The target is the UDP-N-acetylglucosamine transferase subunit ALG13 from Myxobolidae, and the sequence used here may be one domain of it: MIKSIFLTVGTTSFPELINAASSKKFCKMLKEMGIEEVTMQYGNGKTPNPHYYKSNDIKLNIFDFKNSITDDIQNCDIVICHAGSGSILEGLKHCKKLLVVINESLMNNHQIELAEKLASEEYLINCTIRNIQERFNEVFHNKLRQYHEVCDSKLGLYLTDYIKDISNSEHN
The binder is a nanobody, and the starting design reads: EVQLVESGGGLVQAGGSLRLSCAASGSISSAEAVGWYRQAPGKQRVVVASIFRTGYKFYSNSVKGRFTISRDNAKNTVYLQMNSLKPEDTAVYYCWLRDEDARQYWGQGTQVTVSS

Here is the predicted structure of the unmutated complex.
């Protein structure tokens, strides 16, 4: 039974995602779909507002940073994450149902390119804040391809090269 | 184990209507969700509509406003009323059930063909 969500913005700030995931409308949808627990890593932004989680009887766990989020990823049924390459890779490695939320406020589109590539190959579903509820339902229902490092070595090489390109661009 | 048997598919003109039925061999009232998927030729099987145990209904964007899902728990039957059909709705439609243990069950599918 799908009961639990891990939502992460990594070590960055994505207040629009945190606010959308804490909204009355989103929390009511989660309750009606049988979600019982959400763990939310909010990074270096403001703490999430717990009001609508409490009013819908959904357990909310929050934290800003941890040494490792591997257990949070492994113990959930669905991962919602910002389009950070590290968060995407970790979700793929653990074969999680993965909803990647694009931050439309960002000036470069490298995160959009990665998310669109993986979504076109059905490894994940991407969305924006505007359609997050519909796309969450699609993640809940639809089958996604599972990433296997041994069988998907070409994708692994692509992701490695993509991360290198982002790191070099940001230094330059 | 749950067996699912679809009926009601067929050929229909664009703008027409069809009603699909799915009879389940076991109880649908305790299932996490029940619903309908479809698979067009050469494409992945994707969700069309579902009903959760809570009564919450989901519709994919392509069918919202045209299709209506319902269930009769006493008869262990799920329905899909399909109105304003389009050629793009042409597919094999599968009844689907996810039980309380997250096991998934599928019907054999029923063909829906919408001609222009």

ALG13 is best known as the partner of ALG14 in an early step of building N-linked glycans. Everything below, structures and binding outcomes alike, is computed; nothing has been measured at the bench. Residues are numbered straight along each chain, and since both chains have an E32, I say each time whose residue is meant.

The site on the target combines its N-terminal tip (M1, I2), a helix carrying M29, E32 and M33, a second helix carrying E134, N137, E138, F140 and H141, and the loop that follows, N142 to L144. It is a mixed surface, with greasy methionines and F140 set among acidic and polar groups.

In the starting model, CDR2 of the nanobody lies across both helices. F52 sits against target M33, F140 and H141; Y56 covers M29, E32 and M33; F58 rests on N137 and H141. S50 hydrogen-bonds to H141, and the side chain of T54 hydrogen-bonds to the backbone of target E32. The framework contributes Y37, Q44, V47 and N61, mostly around H141 and the loop after it. W96 in CDR3 also meets H141, while A102 in CDR3 and the binder's own E32 in CDR1 lie near M1. This design is the first template, the reference for each mutant until another replaces it.

The first mutant changes T to S at position 54 in CDR2 and Q to N at position 104 in CDR3. Predicted binding is improved, and the mutant becomes the template. S54 keeps what T54 had, a side-chain hydrogen bond to the backbone of target E32 and close contact with that residue. Position 104 has no steady target contact before or after. The visible gain is next door, where Y56 now also reaches N137. Serine keeps the hydroxyl and is smaller, which may ease the fit, but the two changes are not separated.

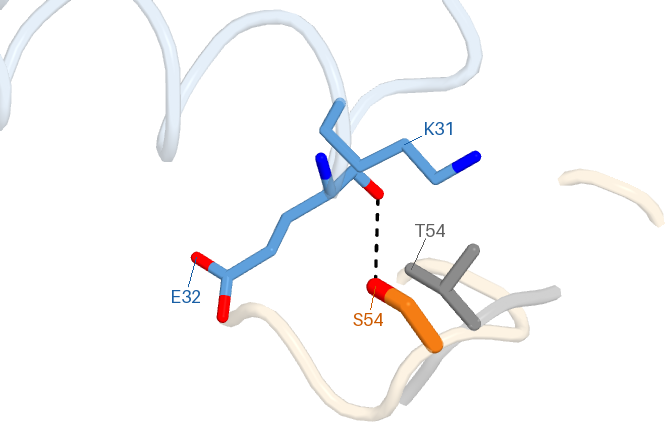
Close-up of T54S, with the old side chain in gray, the new one in orange and target residues K31 and E32 in blue. In every panel, a dashed line is a polar contact in that particular model; the text follows the consensus of the predictions, so the two can differ.

Next come S to N at position 54 and D to S at position 101 in CDR3. This mutant is far less likely to bind, by the model, and the template stays. S54 holds the backbone of target E32, while D101 only grazes M1. With both changed, the model no longer settles on a reliable placement, so there are no new contacts to read. Asparagine is bulkier than serine and has no hydroxyl, a plausible reason for trouble at 54, though D101S may share the blame.

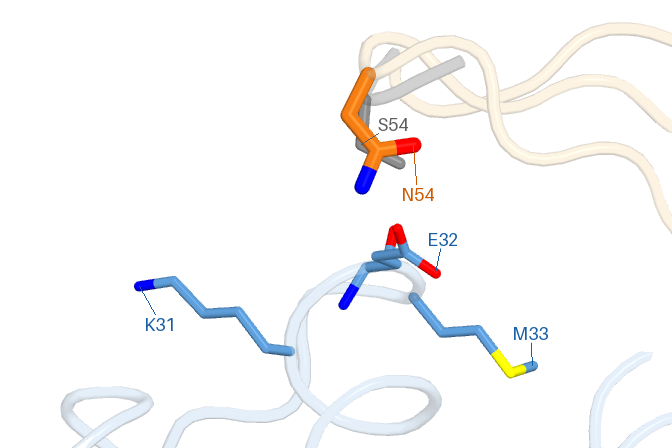
Close-up of S54N, laid onto the earlier design's pose, with target residues K31, E32 and M33.

Another mutant pairs S to G at position 50 with F to L at position 58, both in CDR2. Predicted binding is much weaker, and the change is dropped. In the template, S50 hydrogen-bonds to H141, and F58 covers N137 and H141. Glycine has no side chain with which to make that bond, and leucine has no aromatic ring. Either loss could unsettle the modelled complex, whose arrangement is now uncertain, and this pair alone cannot say which matters more.

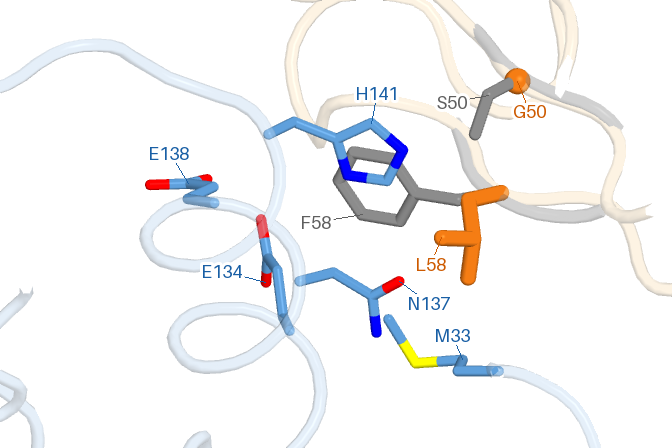
Close-up of F58L and S50G, laid onto the earlier design's pose, with target residues M33, E134, N137, E138 and H141.

Position 58 changes again, F to Y, together with R to I at position 98 in CDR3. The mutant is far inferior by the score, so the template holds. Tyrosine keeps the ring of F58 but adds a polar hydroxyl, which may be poorly accommodated beside N137 and H141. R98 merely skims I2 and F140, so little contact is at stake there. The model gives no trustworthy pose, and the two changes remain entangled.

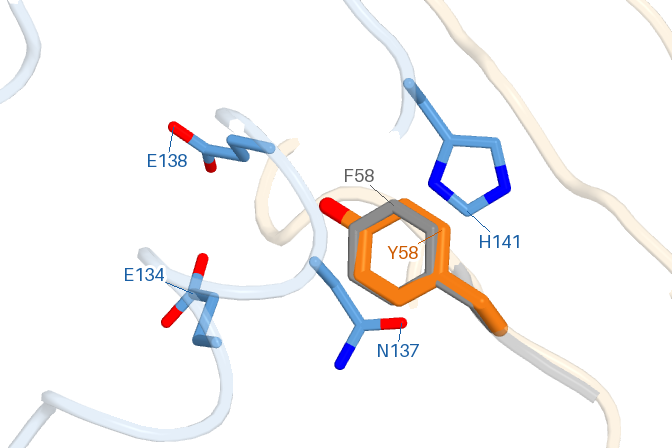
Close-up of F58Y, laid onto the earlier design's pose, with target residues E134, N137, E138 and H141.

Now F to N at position 58, on its own. Predicted binding is sharply reduced, and the template is kept. Here the result belongs to one side chain. F58 lays a broad, nonpolar ring on N137 and H141; asparagine is small and polar and probably cannot replace that surface, even with polar neighbors. The mutant has no dependable placement on the target.

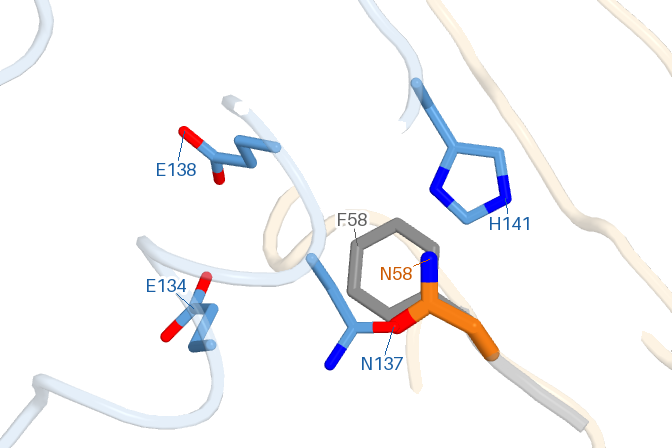
Close-up of F58N, laid onto the earlier design's pose, with target residues E134, N137, E138 and H141.

The following mutant carries Y to A at position 56 in CDR2 and R to P at position 98. By the model it is far less likely to bind, and it is set aside. Y56 is one of the busiest residues in the template, touching M29, E32, M33 and N137 and hydrogen-bonding to N137. Alanine removes the ring and the hydroxyl together, a likely cause of the collapse in confidence. Still, proline is a backbone-restricting residue, and its effect at 98 is not isolated.

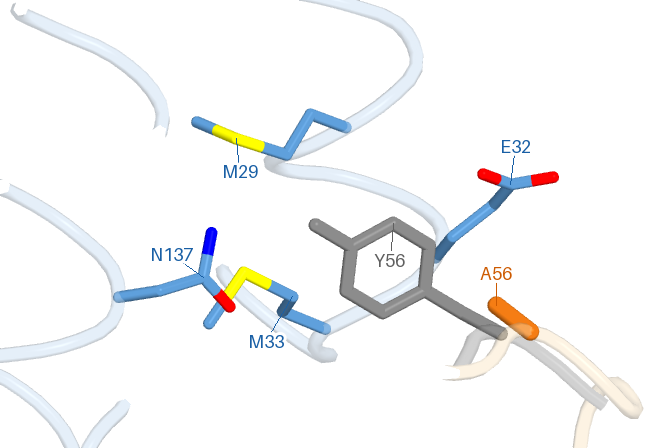
Close-up of Y56A, laid onto the earlier design's pose, with target residues M29, E32, M33 and N137.

Then F to I at position 52 in CDR2, alone. Predicted binding is much weaker, and the template does not move. F52 fills the space between M33, F140 and H141, bridging the two helices. Isoleucine is also hydrophobic, so greasiness by itself does not seem to be enough; the likely loss is the flat aromatic ring. No contacts can be assigned to I52 with confidence.

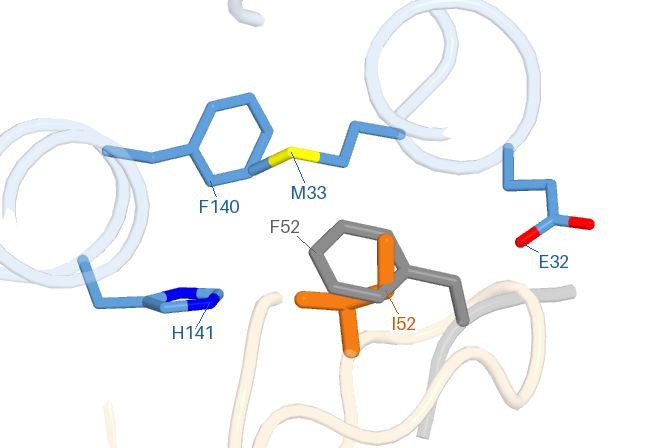
Close-up of F52I, with target residues E32, M33, F140 and H141.

F to L at position 58 returns, this time without a partner. The mutant is again far inferior by the score, and the template survives. This clarifies the earlier pair: F58L is damaging in the model by itself, whatever S50G adds. Leucine, like isoleucine at 52, is hydrophobic but not aromatic, and it probably covers N137 and H141 less well than the phenyl ring.

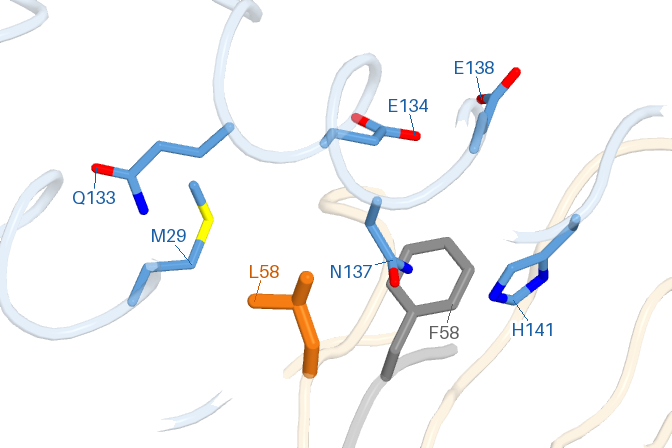
Close-up of F58L, with target residues M29, Q133, E134, N137, E138 and H141.

F to I at position 52 also comes back, now with D to E at position 101. Predicted binding is greatly reduced, so nothing is carried forward. F52I has already failed alone, and it probably accounts for much of this result through the same missing ring. D101 has only a glancing contact with M1, and glutamate keeps its negative charge. Whatever D101E does, it does not rescue the mutant.

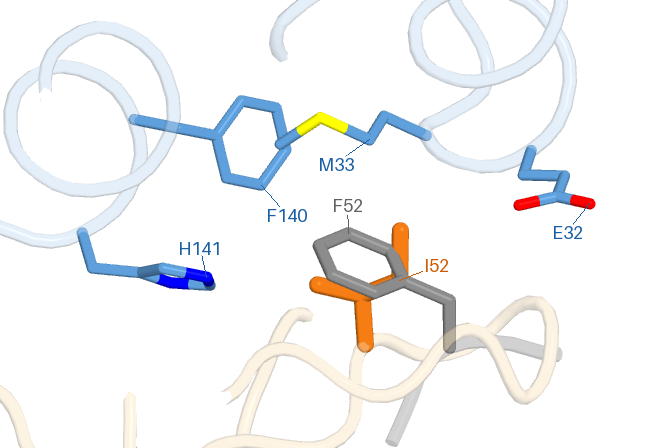
Close-up of F52I, with target residues E32, M33, F140 and H141.

A single change follows, F to N at position 52. It is much less likely to bind, by the model, and the template remains. Where isoleucine lacks the ring, asparagine lacks both the ring and the hydrophobic character. Set against M33 and F140, a polar amide is likely a poor substitute, and the modelled complex loses its definition.

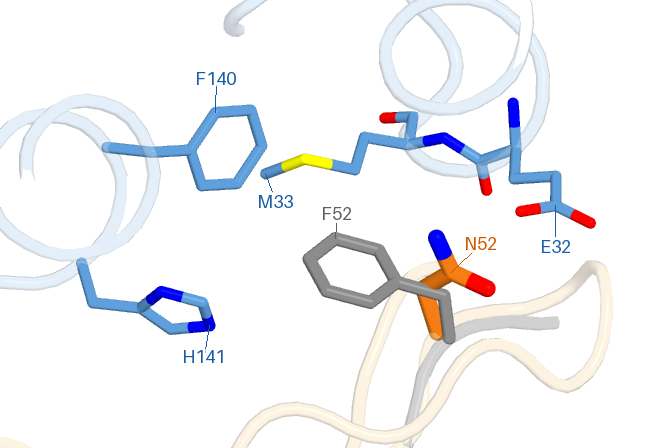
Close-up of F52N, laid onto the earlier design's pose, with target residues E32, M33, F140 and H141.

The next mutant has S to T at position 54 and E to Y at position 100 in CDR3. Predicted binding is far weaker, and the template stands. Yet the contacts look healthy: T54 keeps the hydrogen bond to the backbone of target E32, and Y100 gains contact with M1, where E100 had no steady partner. The contacts do not explain the drop. It is a reminder that an added contact need not mean better predicted binding.

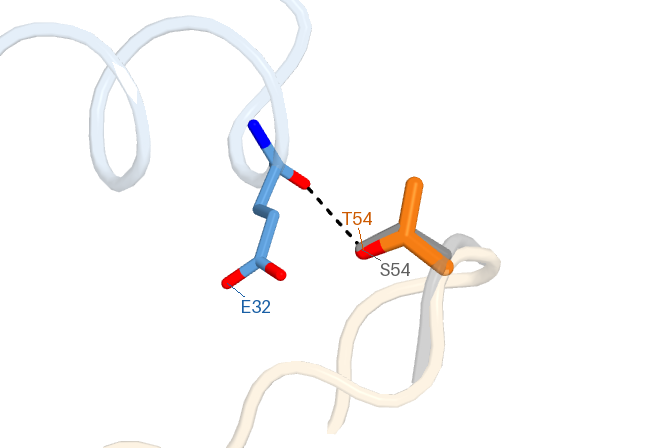
Close-up of S54T, with target residue E32.

In CDR1, A becomes S at position 31 and E becomes Q at position 32. The mutant is superior by the score and becomes the new template. S31, like A31, has no steady target contact. Position 32 is where the interface shifts: the binder's E32 barely reaches M33, whereas Q32 sits against M1 and its side chain hydrogen-bonds to the backbone of I2. Glutamine is close to glutamate in size but uncharged, which may suit this tip of the target better. The contacts point to Q32, though A31S is not ruled out as a contributor.

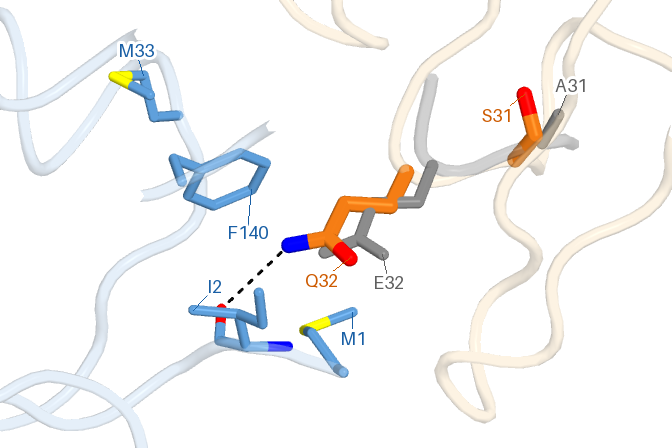
Close-up of E32Q and A31S, with target residues M1, I2, M33 and F140.

One mutant takes position 32 back from Q to E and changes S to T at position 54. Predicted binding falls steeply, and the template is unchanged. T54 again preserves its contacts with target E32, but the binder's E32 loses both the contact with M1 and the hydrogen bond to I2. That agrees with the idea that a neutral side chain is preferred at 32, although S54T is present too and cannot be cleared.

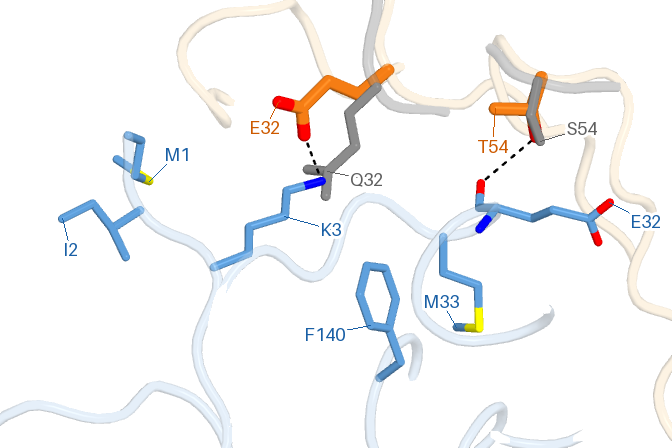
Close-up of Q32E and S54T, with target residues M1, I2, K3, E32, M33 and F140.

D to T at position 99 in CDR3 is tried alone. Predicted binding is plainly weaker, though the fall is smaller than in the other rejected mutants, and the template is retained. Neither D99 nor T99 holds a steady target contact. What disappears is the hydrogen bond from Q32 to the backbone of I2, so the effect appears to be indirect. How position 99 influences Q32 is not evident from the contacts.

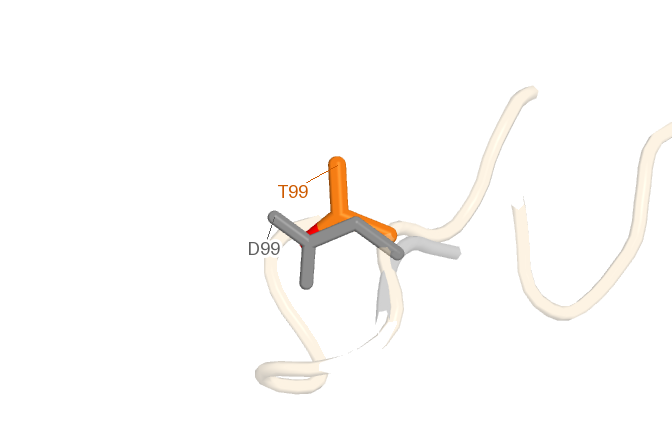
Close-up of D99T, with no target residue close enough to be drawn.

F to Y at position 52 is combined with S to T at position 54. The mutant is far less likely to bind, by the model, and goes no further. Tyrosine preserves the ring of F52 but brings a hydroxyl to a pocket formed partly by M33 and F140, where a polar group may be unwelcome. S54T clouds the reading, and neither side chain has a reliably modelled position.

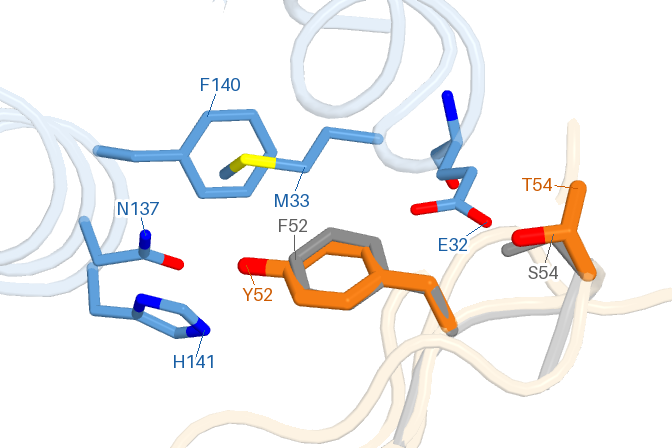
Close-up of F52Y and S54T, laid onto the earlier design's pose, with target residues E32, M33, N137, F140 and H141.

Y to T at position 56 arrives with R to A at position 98. Predicted binding is heavily reduced, and the template persists. Y56 contacts M29, E32 and M33 and hydrogen-bonds to N137. Threonine has a hydroxyl but no ring and is much shorter, so it probably cannot span the same surface. R98A may contribute, and the pair leaves no clear interface to inspect.

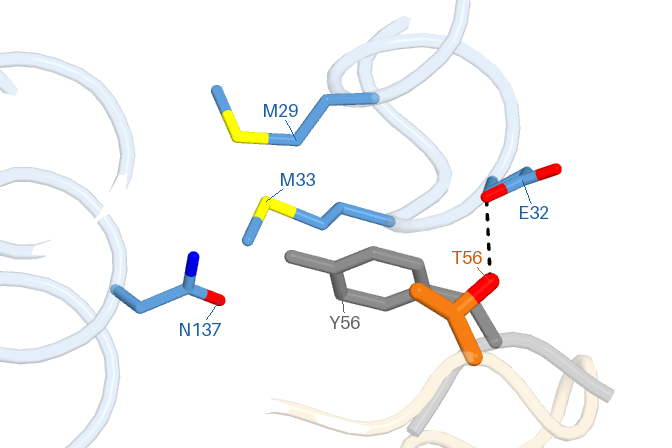
Close-up of Y56T, with target residues M29, E32, M33 and N137.

At position 98, R is changed to L with nothing else altered. Predicted binding is stronger, and this mutant takes over as the template. R98 only brushes I2 and F140; L98 makes firm contact with both. An uncharged, hydrophobic side chain plausibly suits these two nonpolar residues better than arginine does. Since the change stands alone, the gain can be assigned to it.

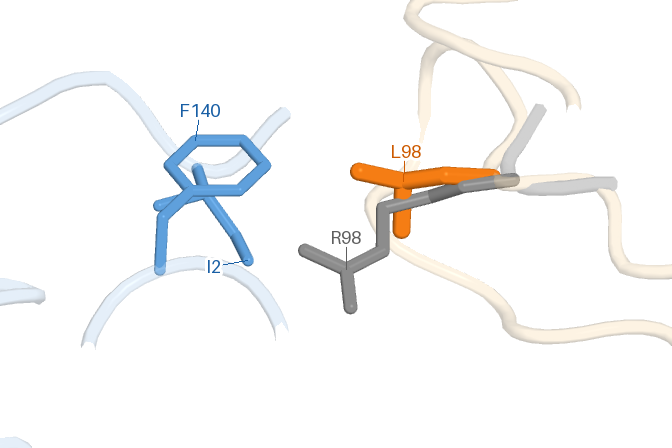
Close-up of R98L, with target residues I2 and F140.

F to Y at position 58 is paired with A to L at position 102 in CDR3. The mutant is far inferior by the score, and the template is kept. F58 again gives up its plain phenyl ring over N137 and H141, and A102, a small residue against M1, becomes much larger. An extra hydroxyl at 58 or extra bulk at 102 could be at fault; with no confident placement, the two cannot be told apart.

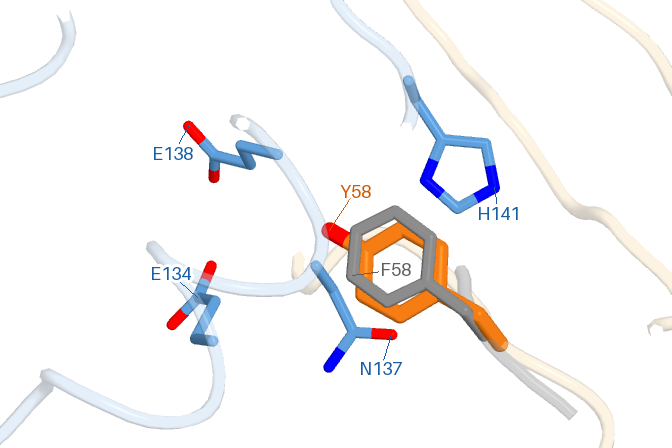
Close-up of F58Y, with target residues E134, N137, E138 and H141.

The best design overall is therefore the R98L mutant, which also carries A31S, E32Q, T54S and Q104N, and its predicted binding is far stronger than that of the start: EVQLVESGGGLVQAGGSLRLSCAASGSISSSQAVGWYRQAPGKQRVVVASIFRSGYKFYSNSVKGRFTISRDNAKNTVYLQMNSLKPEDTAVYYCWLLDEDARNYWGQGTQVTVSS

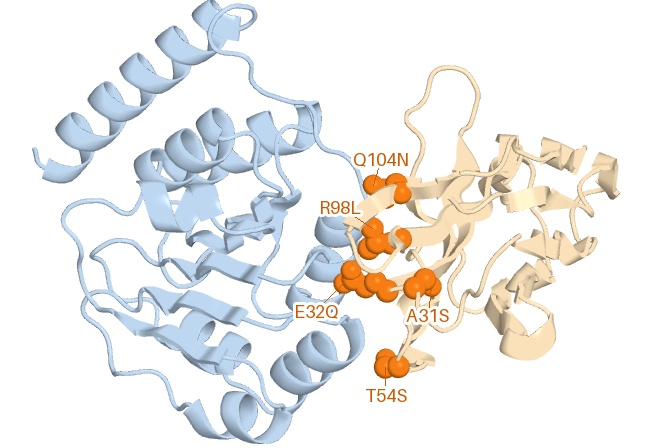
The whole final complex, with the target in pale blue, the binder in pale orange and the side chains that differ from the start as orange spheres.

In its confidently modelled interface, Q32 hydrogen-bonds to the backbone of both I2 and M33, L98 covers I2 and F140, and the CDR2 contacts across the two helices are intact.

What the predictions favor for this target is, first, an aromatic core in CDR2. Phenylalanine at 52, against M33, F140 and H141, and at 58, against N137 and H141, looks hard to replace: isoleucine and asparagine fail alone at 52, as do leucine and asparagine at 58. Tyrosine also fails at both positions, but only in company, so the case against it is weaker. Tyrosine at 56 appears valuable for its ring and its hydrogen bond to N137, with the caution that both replacements came with changes at 98.

Around that core, a small hydroxyl side chain at 54 suits the backbone of target E32. Serine is the safer choice over threonine, though no mutant compares them in isolation. Keeping S50 for its hydrogen bond to H141 is sensible but not separately tested. Near the N-terminal tip, the predictions favor a neutral, hydrogen-bonding glutamine at 32 and a hydrophobic leucine at 98. Isoleucine, proline and alanine at 98 were never tried alone, so they remain open. D99 is worth keeping despite making no direct contact, and A102 is best left small until a larger residue is tested by itself.

The things to avoid are trimming or polarizing the aromatic core, returning a negative charge to position 32, and trusting a new contact as proof of improvement. Y37, Q44, V47 and W96 also line the modelled interface around H141 and the following loop, but they were never varied, so their importance is inferred from contacts alone.